The target was a CheY-like chemotaxis protein from Spirosoma oryzae, possibly a single domain of it. Its site combined a short strand with neighboring helices and loops.

Target sequence: MPFSPTILLVEANHGLAQTVVQTARRSFGNAIWHTAASLDEAIDCVEKNDRYRLLLVDQKVITGDSSTPPIESFVRHPSLIHTPVLLLSSQLDAARTKWAYEIGFSACHIKPTTTETWDTLLHQMHLYWFTINLVPPTRFRPTPSTTQTT

The starting design was a 92-residue minibinder: MSEAFKKHLRELLESGKDPNNEIALIGIASMVSMLRWTYKKGGKLDDEIVEILKEILEIGLDNKEKFKPEYEGLRENIVEVVKEFVDAAAAS

Predicted structure:
Amino acid sequence: MPFSPTILLVEANHGLAQTVVQTARRSFGNAIWHTAASLDEAIDCVEKNDRYRLLLVDQKVITGDSSTPPIESFVRHPSLIHTPVLLLSSQLDAARTKWAYEIGFSACHIKPTTTETWDTLLHQMHLYWFTINLVPPTRFRPTPSTTQTT
Amino acid sequence: MSEAFKKHLRELLESGKDPNNEIALIGIASMVSMLRWTYKKGGKLDDEIVEILKEILEIGLDNKEKFKPEYEGLRENIVEVVKEFVDAAAAS
């Protein structure tokens, strides 16, 4: 049995973080969830664990009063080179999305406000990130053609 | 893309024909944002996915006046991101 994937949720509100983790059991099964309430805590997490499968980052952690390194430095942290980092924002428009992509976020999502919409978003994240072959799975075929590089 | 992913995306497209279906609209925005990552990292998207994206684009453009004002930013985001894919696919 492969080990359960570990997911980091960066969310300042502890009650919400626990609700999200509980809600995620439906789609993520036995995944292990870590939570960080600040960028400083999140940095500590990724320095201690270079095998996070997915990161969910609340925008308010980015724009809060913080002495942590700029968000770009965090998103591009060496421990996260193969890890999708997803932005959760209360607003989602073309400019916000473009900014997030330039910073290095893998995707941007409207932050849900109800348990039902959290369940839907978590299901979609699981469908995408855990059922696709997006990681260059091997050192011998990084290109689209599976037969021509050998 | 997995068949489960494509099935879910198609279900969201069908539900999103109702411009006031917040869950569908948010879901489409989320799925489109994640699909952009695949395109940027791996190049071409599956032809079936491209066809679904073309339908999403048409709905977003054709139904502009039907969306609630609070969803206009989200509609615009979906349209702009999807246009990127459709334009790139046509150029390929």

On the target, the strand ran from A107 to I110, with Y101 nearby, and a helix presented Q124, M125, L127, Y128 and W129. The binder laid its second helix across this surface, flanked by its first and fourth. All structures and binding outcomes were computed by a model, not measured. Below, mutated positions belong to the binder, and the residues they touch belong to the target.

## Trial 1

The first trial changed M to D at position 34 and L to V at position 74. M34, in the second helix, had nestled among H109, Q124, M125, Y128 and W129, while L74, in the fourth, had rested on L92 and I110. The pair was predicted to impair binding severely, and no reliable pose emerged. Burying a charge among largely nonpolar side chains was probably costly, though the shorter valine may have contributed.

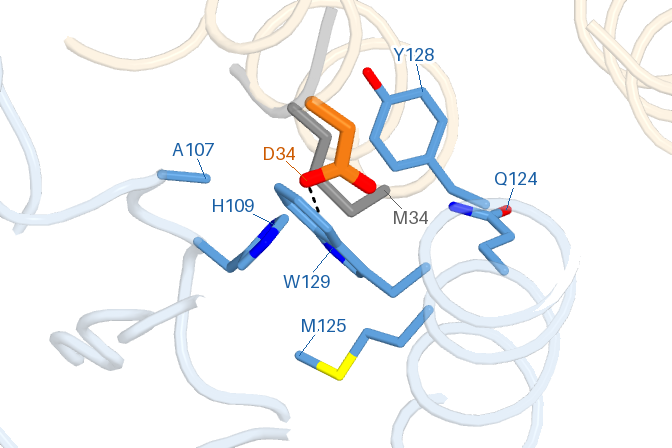
M to D at position 34 near target H109, M125, Y128 and W129, with the old side chain gray, the new one orange and target residues blue. Dashes in these pictures mark polar contacts in a single prediction; only those that persist from model to model count as bonds in the text.

## Trial 2

Near the binder's N-terminus, S became N at position 2. The serine had hydrogen-bonded to T131. This mutation was predicted to impair binding. Asparagine only grazed T131 and I132, suggesting that its longer side chain could not reproduce the serine's bond.

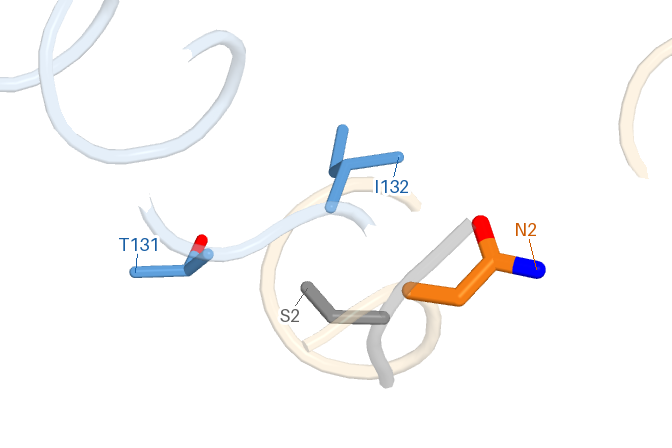
S to N at position 2, beside target T131 and I132.

## Trial 3

Next came S to W at position 33 and G to N at position 73. S33 had sat against A107, hydrogen-bonding to Y101 and the backbone of C108; G73 had only brushed L92 and D93. Predicted binding was greatly impaired, and the binder could not be placed with confidence. Tryptophan may have been too bulky for the serine's niche, but the mutations were not tested separately.

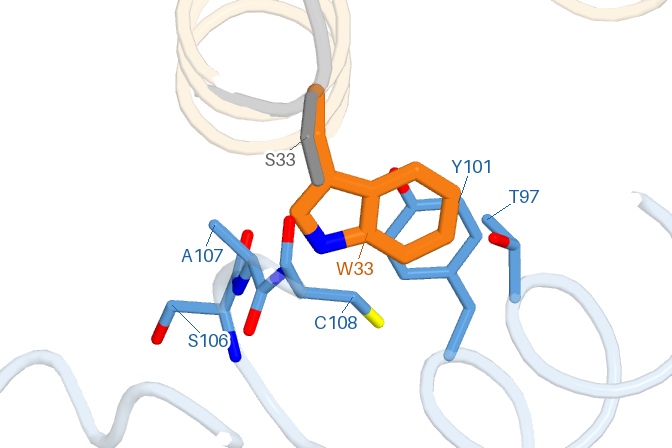
S to W at position 33, laid onto the earlier pose, near target Y101, A107 and C108.

## Trial 4

This trial combined H to L at position 8 with S to H at position 30. H8, in the first helix, had touched L127 and hydrogen-bonded to Q124, and S30 had hydrogen-bonded to H109. Together they were predicted to impair binding.

L8 retained only L127. H30 lay against H109, I110 and L121 and bonded to the I110 backbone, but the binder's I26 lost I110, and contacts at both flanks disappeared. The larger residue at position 30 may have displaced its neighbors, although either mutation could have been responsible.

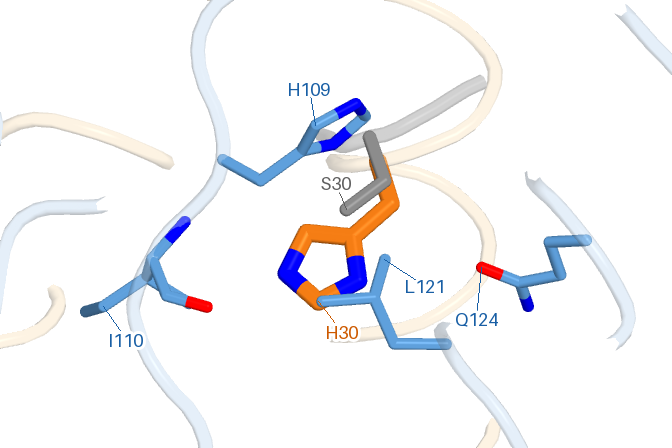
S to H at position 30, among target H109, I110, L121 and Q124.

## Trial 5

The second helix received M to F at position 34 and R to Q at position 36. M34 had occupied the hollow by M125, Y128 and W129, and R36 had lain against Y101. The variant was predicted to impair binding sharply and gave no trustworthy pose. A rigid ring might not fit where flexible methionine did, and glutamine lacks arginine's reach and charge.

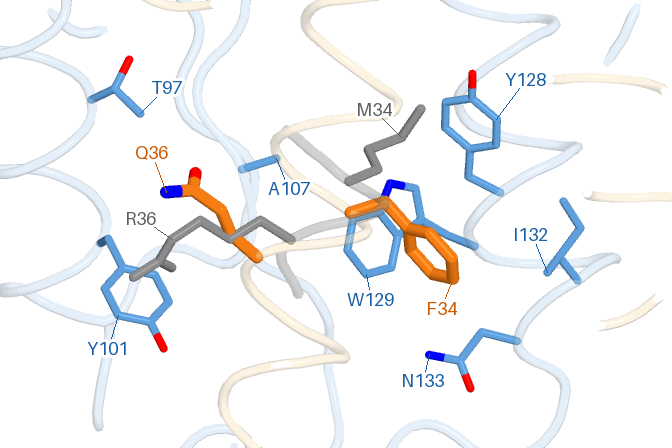
M to F at position 34 and R to Q at position 36, with target Y101, Y128 and W129.

## Trial 6

Here W became E at position 37, where the tryptophan had covered S106, W129 and L134. The mutation was predicted to impair binding heavily. Glutamate reached only W129, and the binder's F5 and N77 lost L127 and D93, respectively. A small, charged group was probably a poor cover for this mostly hydrophobic patch.

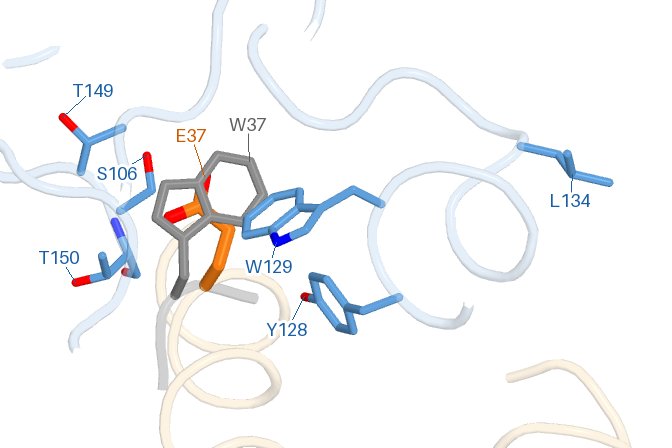
W to E at position 37, near target S106, W129 and L134.

## Trial 7

In the first helix, A became V at position 4. The alanine had scarcely reached L127. Binding was predicted to be much impaired.

Valine did settle against L127, and the binder's K40 gained Y101. However, S33 and R36 lost their interactions with Y101, and W37 lost L134. Branching close to the backbone suits helices poorly and may have nudged the binder, but the local contact did not explain these distant losses.

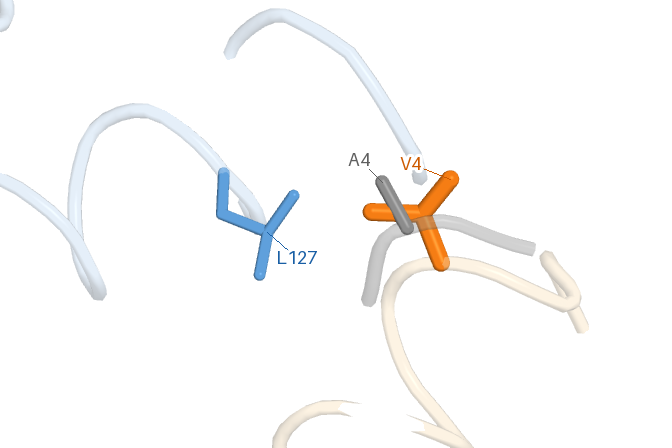
A to V at position 4, beside target L127.

## Trial 8

The same alanine at the edge of L127 was changed again, from A to E at position 4. This was predicted to improve binding, and the variant became the best design so far. Glutamate lay against L127 with no losses elsewhere. Since valine had also reached L127, that contact alone was not the explanation. Glutamate is well suited to the start of a helix and can offer its methylene groups while keeping its charge in water, which may have helped.

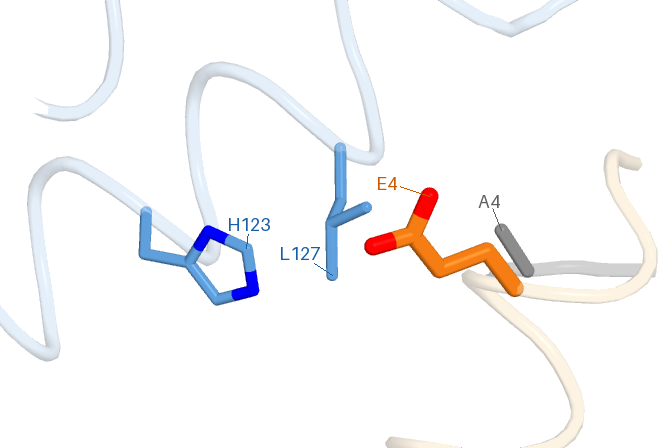
A to E at position 4, near target H123 and L127.

## Trial 9

With E4 carried forward, M became Q at position 31, a second-helix residue that had leaned on Q124. The change was predicted to impair binding drastically, leaving the pose uncertain. Although the two side chains are similar in length, methionine's nonpolar character may have mattered for the interface or for the binder's own fold.

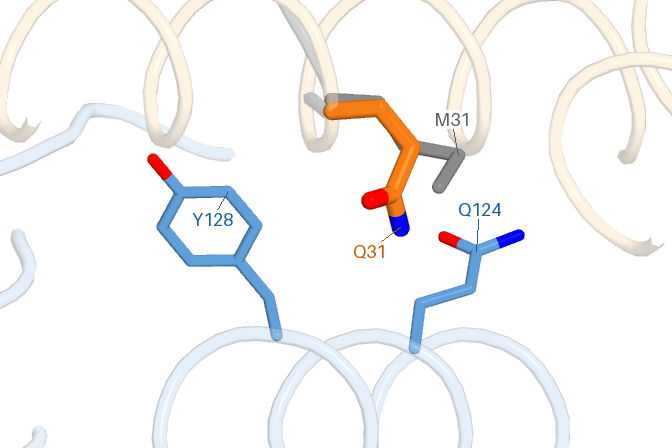
M to Q at position 31, near target Q124 and Y128.

## Trial 10

Two neighbors changed together: L to F at position 35 and R to K at position 36. L35 had skimmed Y128, and R36 had rested on Y101. A large impairment of binding was predicted, with no dependable pose. Lysine keeps the charge but lacks arginine's flat guanidinium group, which stacks well on aromatic rings. Crowding by phenylalanine was also possible.

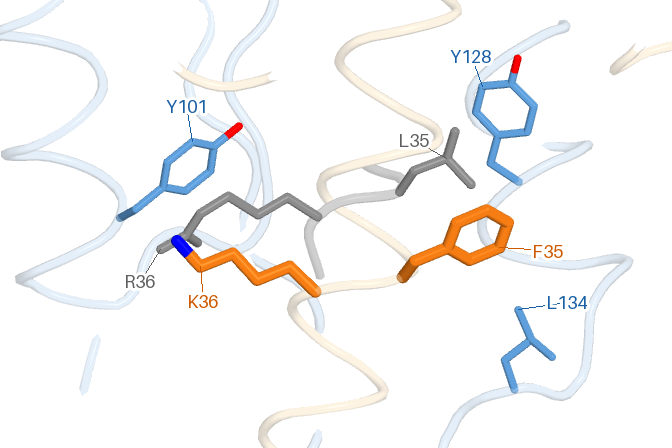
L to F at position 35 and R to K at position 36, with target Y101, Y128 and L134.

## Trial 11

This trial paired M to L at position 1 with L to R at position 74. M1 had touched Y128 and I132, and L74 had touched I110. These mutations were predicted to impair binding markedly.

L1 made no lasting contact, R74 still reached I110, and the pose shifted. The binder's F5 left L127 and Y128, while H8 and L12 moved onto Y128. Either losing the terminal methionine or placing a charge beside I110 could have prompted the slide.

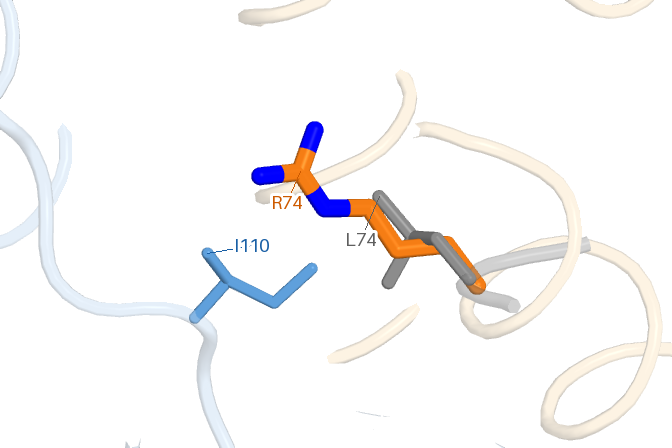
L to R at position 74 beside target I110, with the old binder laid onto the new pose.

## Trial 12

The next mutations were W to Y at position 37 and E to S at position 80. In the best design so far, W37 had spanned S106, Y128, W129, I132 and L134, and E80, in the fourth helix, had touched A94. The combination was predicted to improve binding, and both were kept.

Y37 held S106, W129 and L134, while S80 hardly reached A94. Tyrosine plausibly preserved the aromatic cover that glutamate had lacked. The reduced contacts did not explain the gain, and neither mutation could be credited alone.

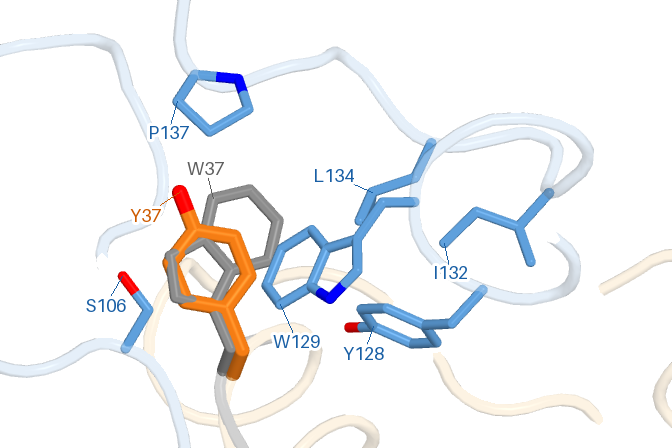
W to Y at position 37, among target S106, Y128, W129, I132 and L134.

## Trial 13

The design carrying E4, Y37 and S80 received S to F at position 33 and R to Y at position 36. S33 had bonded to Y101 and the C108 backbone, and R36 had lain on Y101. Binding was predicted to be strongly impaired.

F33 pressed against L92 and C108 but gave up the serine's side-chain bonds, and Y36 stayed on Y101. The binder's M34 lost M125 and S30 loosened from H109, suggesting that added bulk had disturbed the seating of the helix.

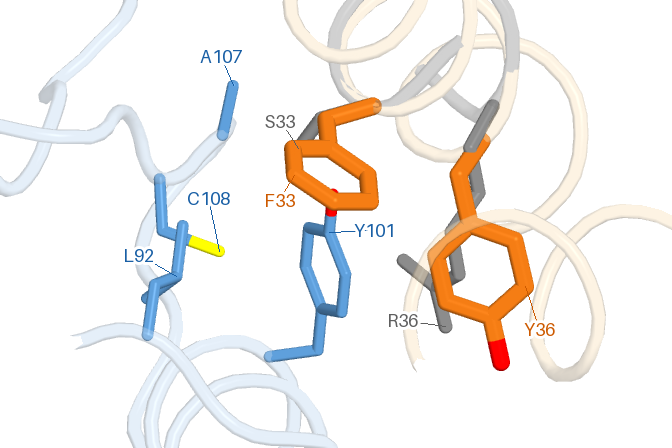
S to F at position 33 and R to Y at position 36, near target L92, Y101, A107 and C108.

## Trial 14

This trial made R to Y at position 36 alone, again replacing the arginine on Y101. It was predicted to impair binding greatly, so the preceding loss need not have come from F33. Tyrosine kept the Y101 contact and small contacts appeared elsewhere, but the binder's T38 lost its backbone hydrogen bond to Y128. Arginine's combination of length, charge and a flat tip may have been hard to replace.

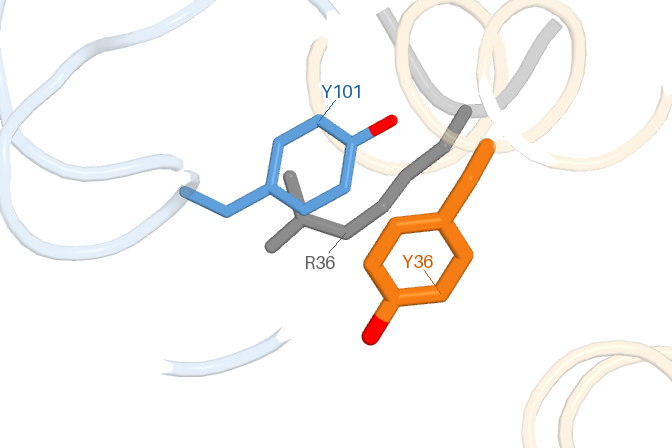
R to Y at position 36, beside target Y101.

## Trial 15

The second helix then took M to H at position 31 and Y to M at position 37. M31 had contacted Q124, and Y37 had covered S106, W129 and L134. The pair was predicted to impair binding severely, and the pose became unreliable. The result fit preferences for a nonpolar residue at 31 and a ring at 37, without distinguishing them.

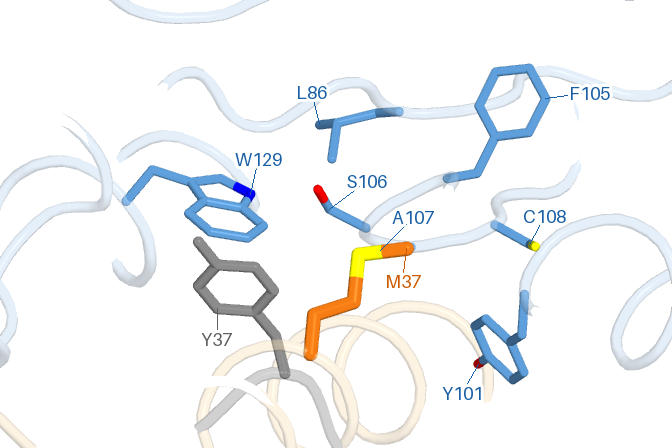
Y to M at position 37, laid onto the earlier pose, near target Y101, S106 and W129.

## Trial 16

This trial changed H to V at position 8 and I to E at position 23. H8 had touched L127 and hydrogen-bonded to Q124, whereas I23, in the second helix, had made no consistent target contact. The mutations were predicted to improve binding, and both were retained.

V8 rested on L127, and E23 just reached T117. The bond to Q124 was therefore dispensable in this setting. Exchanging a possibly exposed isoleucine for glutamate may have helped, but the contacts did not reveal which mutation mattered.

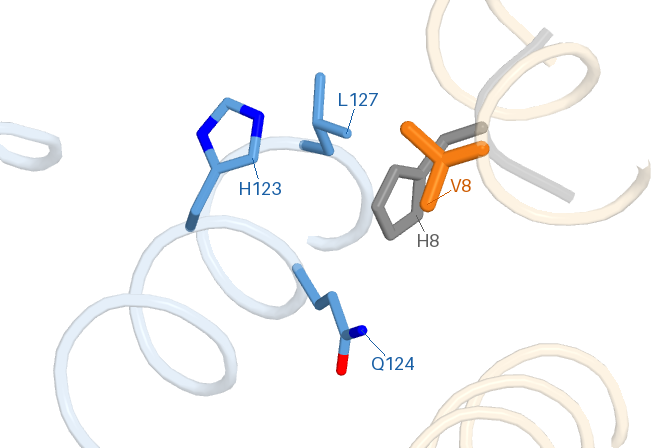
H to V at position 8, near target H123, Q124 and L127.

## The final design

The best design overall came from trial 16 and carried E4, V8, E23, Y37 and S80. It had a confidently modelled interface and was predicted to bind far better than the start.

Final sequence: MSEEFKKVLRELLESGKDPNNEEALIGIASMVSMLRYTYKKGGKLDDEIVEILKEILEIGLDNKEKFKPEYEGLRENIVSVVKEFVDAAAAS

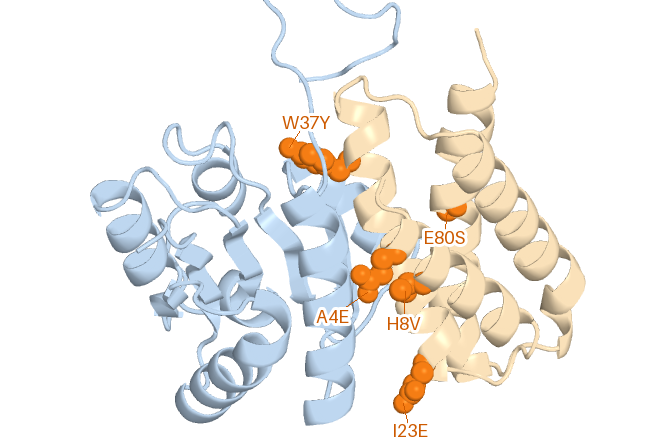
The final complex, with the target pale blue, the binder pale orange and side chains that differ from the start as orange spheres.

## What this target wants

The predictions favored keeping the binder's second helix largely intact. Single mutations supported methionine at 31 against target Q124, arginine at 36 against Y101, and an aromatic residue at 37 over S106 and W129. Paired mutations suggested, less firmly, small hydrogen-bonding serines at 30 and 33 along the target strand and flexible, nonpolar methionine at 34 by M125, Y128 and W129.

At the flank, the predictions favored serine at binder position 2 near target T131 and glutamate at 4 beside L127, which also accommodated valine at 8. They argued against charge at 34 or 37, polar replacements at 31, bulk along the strand and valine at 4, and against any new contact that came at the cost of the second helix's fit.